The target is the tail terminator from Bacillales.

Target sequence: MSGKEFIAYLTSLNFNVFPDANHLPDVDESQLPALFVFNTGGYSSDPDLPIQYPSFQVVVKGKSHKLNPLEMEKTEALAKKLINSLDQKTNYRIGGNTIYYSRAQQSNPIPIGLDIHDRPTFSTNFNFKLQPNVRGAI

Starting binder sequence: SEEEKAELLRRLLQTLRFAERNLGAQAMRQAPFIGPEEALRQFRELFANVARIEAAEFFRAVRQ

Structure prediction before any mutation:
């Protein structure tokens, strides 16, 4: 499963996701809150079956806390909503992949604190067990 | 100004210290379940990505 496929899936769930995992977008306040997806590799493929174990990190960044102290709570809630959307979810599709399960590594998002612009930032990470699609034959 | 750039650097380093502490604490909590080598690998990867995001914001801010 590619980072592009995962981003498209999260976007389909109405998360505001930046597509550029390999480039760090120049974002302003109007584009926040937003999700930033990183491919973190995962585990080796199954030696005998078409099963893969990719992993991703999703960094969640909110609007500045400086003018509205509720932004910390809102950003944490967004990160928790993301975790709840994927944690222990079974038997679904992302792009052409059949997802047997997805799992968050933590039940709660990891606080990164405030960035240099006083923006709340949280880290989440997810592991998948999946079968890649072989539809390319048609 | 140089004072503004120094303040931005201080904020960046504060953010990175906080991130390192919390991601490190999480890695320590995971280590009994996934092993210490895997916990360290995950920590390094997660922290590196956070550091890249925050550093990019810093460099954009100092170029202004």
């Amino acid at each position: 499963m590619s980072g592009k496929e995962f981003i498209a899936y999260l976007t389909s769930l109405n998360f505001n996701v930046f597509p550029d995992a390999n480039h760090l977008p120049d974002v302003d306040e109007s584009q926040l809150p937003a999700l930033f997806v990183f491919n973190t590799g995962g585990y080796s493929s199954d030696p005998d079956l078409p099963i893969q174990y990719p992993s991703f990190q999703v960094v969640v960044k909110g609007k500045s806390h400086k003018l509205n102290p509720l932004e910390m709570e809102k950003t944490e809630a967004l990160a928790k909503k993301l975790i709840n959307s994927l944690d222990q979810k079974t038997n679904y599709r992302i792009g052409g992949n059949t997802i047997y399960y997805s799992r968050a590594q933590q039940s709660n998002p990891i606080p990164i604190g405030l960035d240099i612009h006083d923006r709340p930032t949280f880290s989440t990470n997810f592991n998948f067990k999946l079968q890649p699609n072989v539809r390319g034959a048609i | 100004s140089e004072e503004e750039k120094a303040e931005l650097l201080r904020r960046l380093l504060q953010t990175l210290r906080f991130a390192e502490r919390n991601l490190g604490a999480q890695a320590m909590r995971q280590a009994p379940f996934i092993g210490p080598e895997e916990a360290l690998r995950q920590f390094r990867e997660l922290f590196a990505n956070v550091a890249r995001i925050e550093a990019a914001e810093f460099f954009r801010a100092v170029r202004q």

All structures here are computer models, and every effect on binding is predicted from them rather than measured.

What happens when the starting binder takes the mutations R11Q, I53W and E54Y? It is predicted to bind more weakly. In helix 1, Q11 gives up arginine's contacts with target I116 and D118. In helix 2, W53 reaches more of the target, including P25 and F36, while Y54 trades a salt bridge with target K61 for a hydrogen bond to the I112 backbone. The added contacts may not repay the lost charge pairs. The starting binder remains the parent sequence, on which the next design is built.

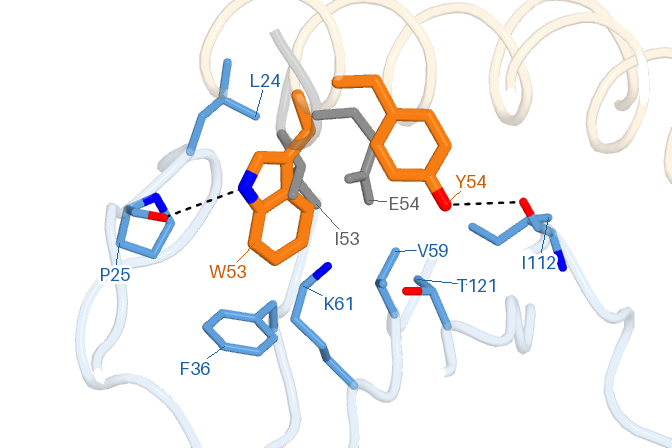
I53W and E54Y, with old side chains in gray, new ones in orange, and target residues including P25, F36, K61 and I112 in blue. Throughout, dashed lines are the polar contacts of just the one model drawn; the discussion ignores those that don't recur across predictions.

How do F18N and Q26H, both in helix 1, affect the binder? They bring a large predicted gain. F18 lay against target P111, I112 and G113, whereas N18 only grazes I112. H26 keeps glutamine's contact with target I110 but not Q106. Elsewhere, binder R52 picks up target N22 and F38, and binder I53 meets target F36. The thinner local contacts do not explain the gain, though helix 2 may sit better. Both mutations join the parent sequence.

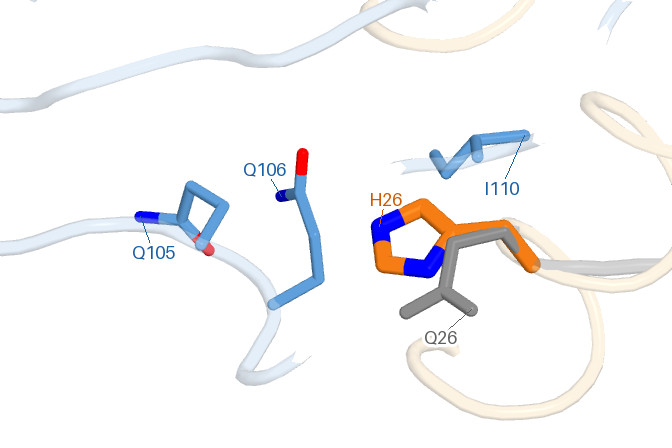
Q26H beside target Q105, Q106 and I110.

What about R11Q, N22Q and N49D together? This design is a far poorer predicted binder, with no reliable placement on the target. In the parent sequence, R11 pairs with target D118, N22 hydrogen-bonds to the target's P111 backbone, and N49 meets target F38 and Q57. Changing charge or reach at all these sites may disturb both helices.

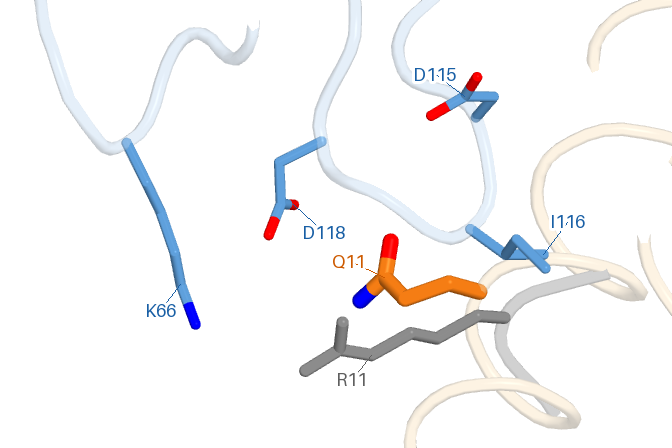
R11Q laid onto the parent pose, near target K66, I116 and D118.

Do N49H and E57V help or hurt? They are expected to hurt greatly, and the modelled binding position becomes uncertain. Histidine puts a ring where binder N49 hydrogen-bonded to target Q57, and valine cannot reproduce the salt bridge from binder E57 to target K61. Either could be responsible.

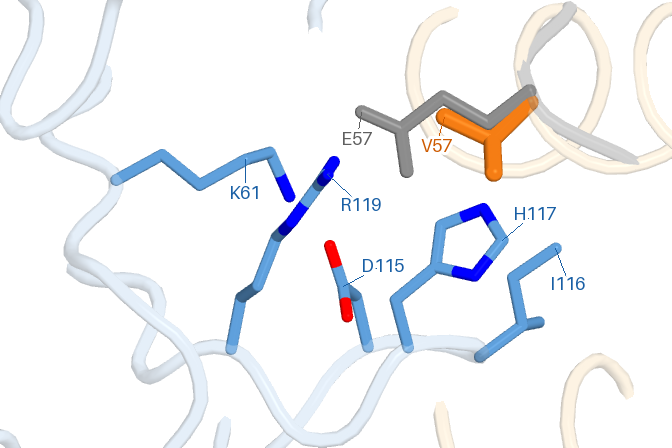
E57V on the parent pose, near target K61, D115 and R119.

How does a design with N22Y, N49V and E54H fare? It is predicted to bind much more weakly, and no dependable complex emerges. The original side chains make polar contacts with the target's P111 backbone, Q57 and K61, respectively. Tyrosine is much bulkier, valine's side chain cannot hydrogen-bond, and histidine lacks the negative charge, so each is a plausible mismatch.

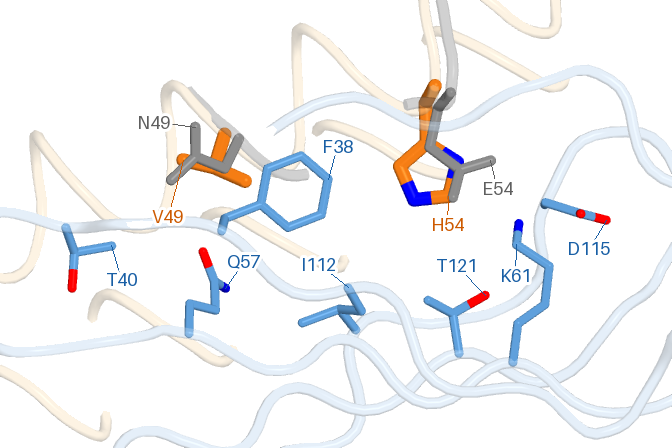
N49V and E54H with target F38, Q57, K61 and D115.

What follows from L23E and E54I? The predicted loss is large, and the binder's placement is unresolved. Binder L23 rested on target I110 and I112, a greasy patch where a charge is probably costly to bury. E54I makes the opposite exchange, offering target K61 a hydrocarbon in place of an acid.

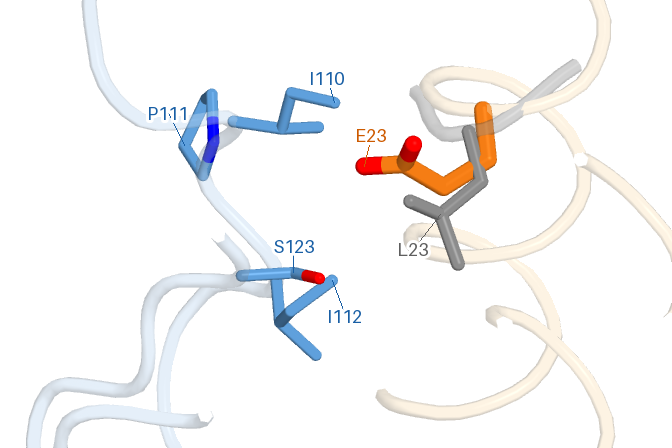
L23E overlaid on the parent pose, beside target I110 and I112.

Suppose the mutations are R11A, L23M and E54D: what then? Binding is expected to be much weaker, with no trustworthy pose. Alanine cannot form arginine's salt bridge with target D118. M23 stays hydrophobic and D54 stays acidic, so shape and reach may matter near target I110 and K61, although R11A could account for the loss by itself.

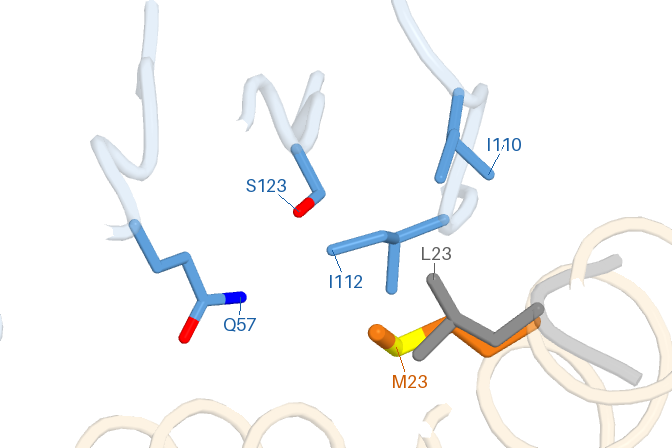
L23M among target Q57, I110, I112 and S123.

What do R11K, L46R and V50I do? This design is predicted to bind more tightly. K11 loses a hydrogen bond to the target's I116 backbone but still rests on that residue and pairs with target D118. In helix 2, R46 preserves leucine's contacts with target Q57 and N125 and adds a hydrogen bond to Q105. The larger I50 touches target V59 as well as I112, and binder H26 gains hydrogen bonds to target Q105 and Q106. Fuller packing and added polar contacts may both contribute. All three mutations enter the parent sequence.

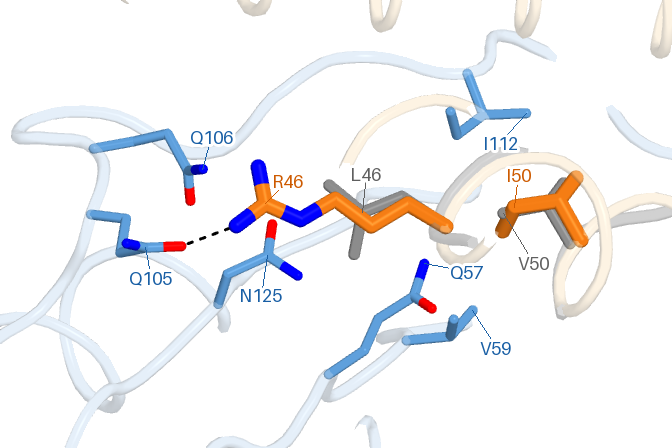
L46R and V50I with target Q57, V59, Q105, I112 and N125.

How do I34V in the binder's loop and L40E and R44E in helix 2 compare with that parent? They are expected to hurt. None of the original residues holds a steady target contact, and afterward only V34 brushes target Y43. Binder H26 loses its hydrogen bond to target Q106. The cause may be indirect, perhaps the added negative charge or a less stable fold.

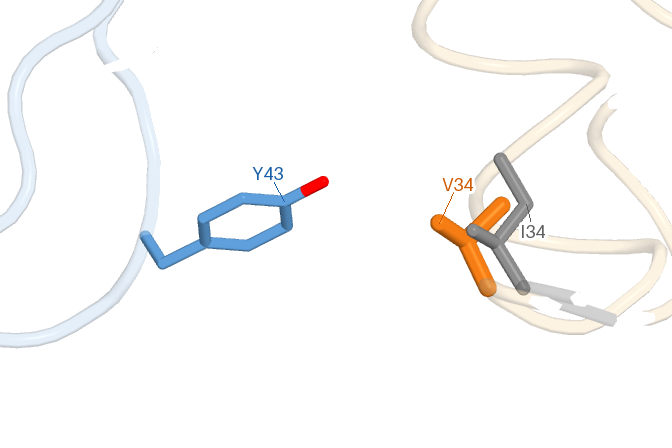
I34V near target Y43.

What is the effect of Q14R with A55I? The pair makes a poorer predicted binder. Neither position engaged the target before; now R14 skims target L114, D115 and D118, while I55 stays clear. Binder R46 gains a hydrogen bond to target N125 as binder H26 loses one to target Q106. These shifts offer no clear explanation.

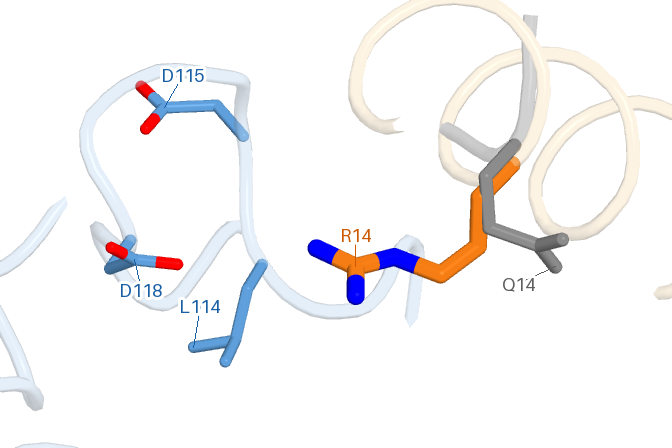
Q14R beside target L114, D115 and D118.

Where do L23F, H26F and R46L lead? They lead to a large predicted loss. F23 still covers target I110 and I112 and also reaches S123. F26 remains in contact but lacks histidine's hydrogen bonds to target Q105 and Q106, and L46 drops arginine's bond to Q105. Packing alone seems a poor substitute beside these glutamines, though the bulk of F23 may also matter.

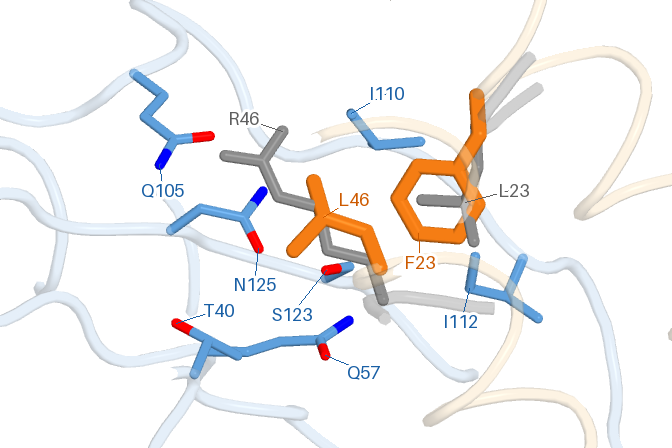
R46L and L23F with target Q57, Q105, I110, I112 and S123.

What if the binder carries H26Y, E38Q and R52K? It is predicted to bind more weakly. Y26 reproduces histidine's contacts, but Q38 hardly reaches target Y43, which E38 both leaned on and hydrogen-bonded to. Binder Q42 also loses its bond to that tyrosine, and K52 exchanges packing on target F38 for a hydrogen bond to target N22. A looser hold on these aromatic residues is a possible cause.

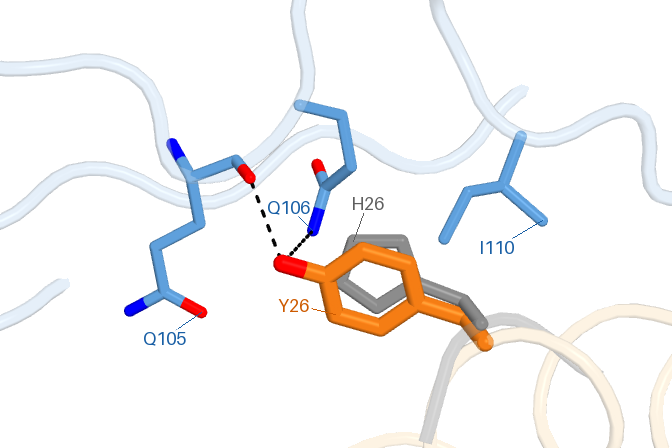
H26Y beside target Q105, Q106 and I110.

How do I34V and R44E behave without L40E? They too give a predicted loss, so L40E is not needed for a decline. Neither position makes a steady target contact before or after, which leaves the result unexplained by the interface.

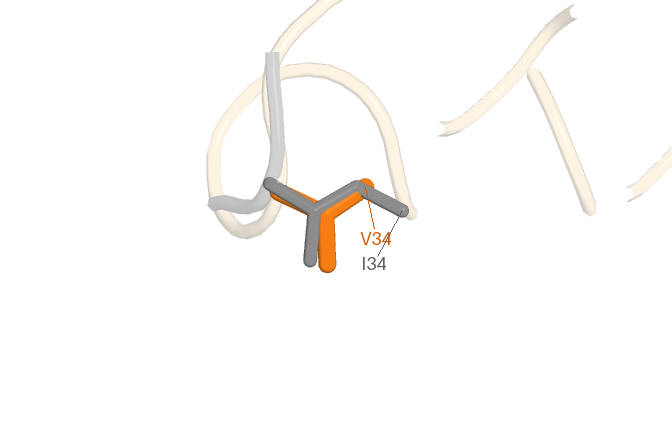
I34V, with no target residue near enough to draw.

What comes of R41I, I53S and R60L along helix 2? The design is a much poorer predicted binder. Small, polar S53 touches target L24 but leaves F38 and V59, which isoleucine covered. L60 abandons arginine's contacts with target P25 and D26, I41 loses a glancing contact around target Y43, and binder E38 no longer hydrogen-bonds there. The helix probably loses support along its length.

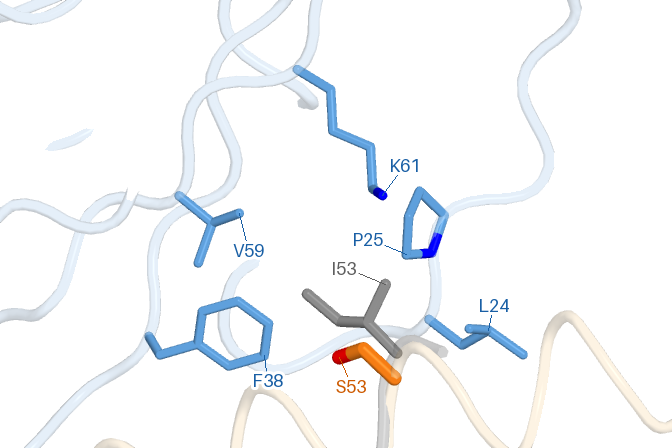
I53S with target L24, F38 and V59.

How does the binder respond to K11A, L23S and F58L? These mutations are expected to hurt severely, and the model cannot place the binder with confidence. Alanine removes the charge that paired with target D118, and serine offers little to cover target I110 and I112. Binder F58 only grazed target I116, though its replacement could affect the fold.

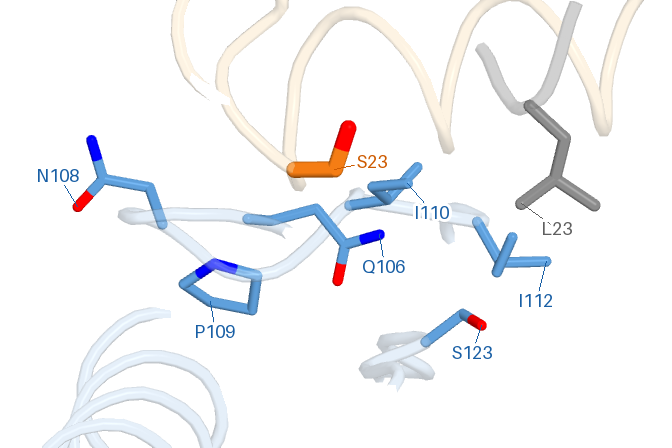
L23S superimposed on the parent pose, near target I110, I112 and S123.

What about pairing I50E with E57F? Predicted binding falls sharply, and no convincing pose is found. I50E puts an acid where isoleucine met hydrophobic target V59 and I112, a likely penalty. Binder E57 lies against target I116 in this parent sequence, and whether a phenyl ring fits there is unclear.

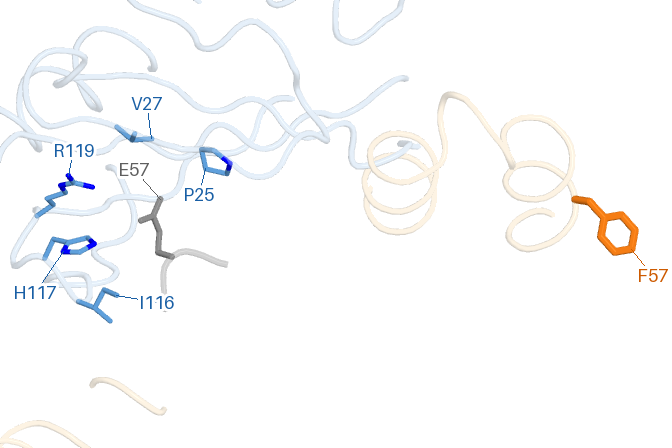
E57F laid onto the parent pose, near target I116, H117 and R119.

Which way do L12W, E54A and R60Y move the design? It is predicted to bind far more weakly. A54 loses the salt bridge to target K61, Y60 stays against target D26 without arginine's hydrogen bond to the P25 backbone, and W12 loses leucine's faint touch on target I116. Binder H26 also sheds its hydrogen bonds. The missing polar contacts plausibly outweigh new ones between binder R41 and target Y43.

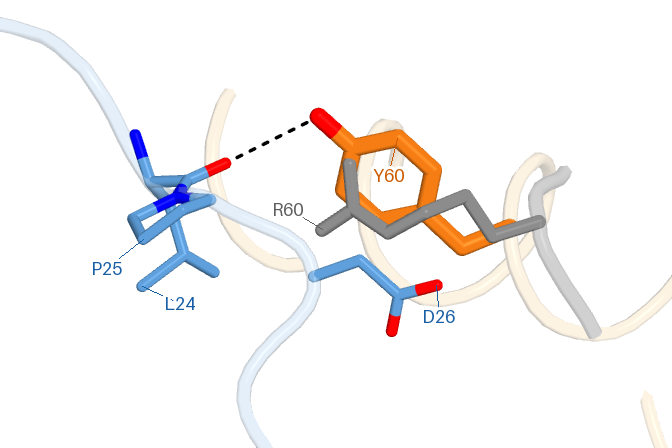
R60Y beside target L24, P25 and D26.

What happens with two glutamines, R46Q and E54Q? The result is a large predicted loss. Q46 retains arginine's contacts and adds a hydrogen bond to target N125. Q54 relieves a close approach of like charges with target D115 but forfeits the salt bridge to K61. That bridge is a likely factor, although binder H26 and E38 also lose hydrogen bonds to target Q106 and Y43.

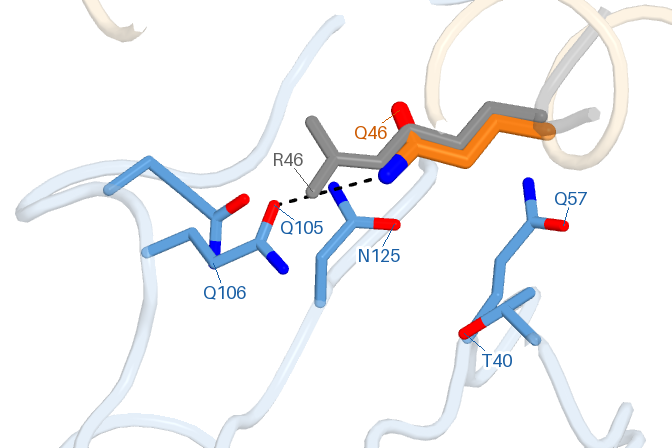
R46Q among target T40, Q57, Q105 and N125.

And how does R46Q fare alongside K11R and H26Q? This combination is expected to hurt. R11 regains its hydrogen bond to the target's I116 backbone, but Q26 lets go of target Q106, and Q46 bonds to target N125 instead of Q105. A reduced hold on those neighboring glutamines may explain it. The loss is smaller than with R46Q and E54Q, consistent with a role for binder E54.

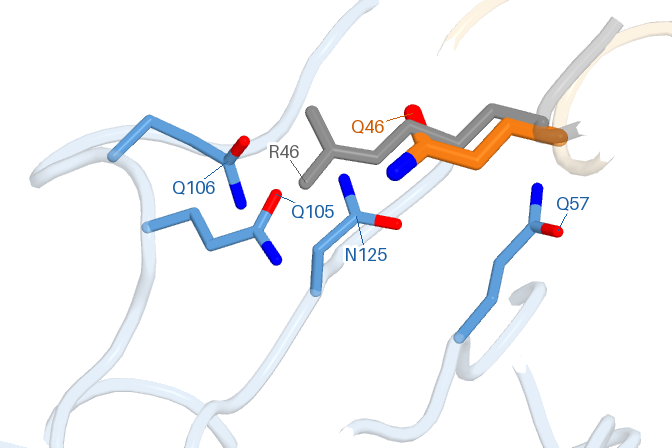
R46Q with target Q57, Q105, Q106 and N125.

The best design overall carries R11K, F18N, Q26H, L46R and V50I, and is predicted to bind much more tightly than the starting binder.

Its sequence is: SEEEKAELLRKLLQTLRNAERNLGAHAMRQAPFIGPEEALRQFRERFANIARIEAAEFFRAVRQ

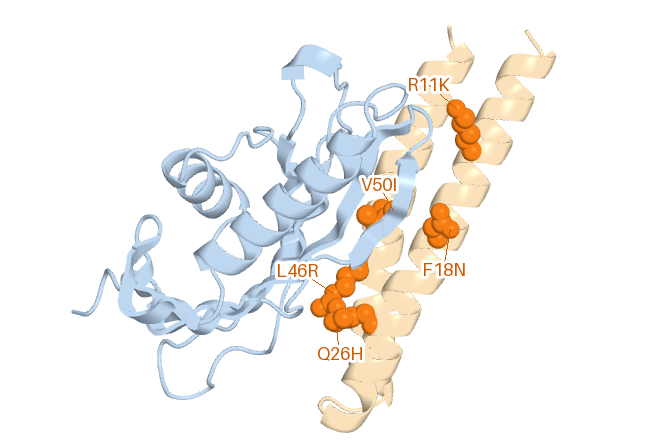
The whole final complex, with the target in pale blue, the binder in pale orange, and side chains that differ from the start as orange spheres.

Against this target, the predictions favor two helices that lay branched hydrophobic side chains across the target's strands: binder L23 on target I110 and I112, I50 on target V59 and I112, and I53 on target F38 and V59. Around that center, they favor a positive side chain at binder position 11 for target D118 and glutamate at 54 for target K61. Every design that replaces E54 is a poorer predicted binder, even one with aspartate.

The favored polar contacts come from binder H26 and R46 around target Q105 and Q106, N49 at target Q57, E38 at target Y43, and N22 and R60 at the target's backbone. The predictions argue against charged or small polar residues in the hydrophobic center, purely hydrophobic replacements for these polar contacts, and assuming that positions away from the interface are free to change. Because the mutations always come in groups, these preferences are inferences from the overall pattern, with no single mutation shown to deliver a predicted gain alone.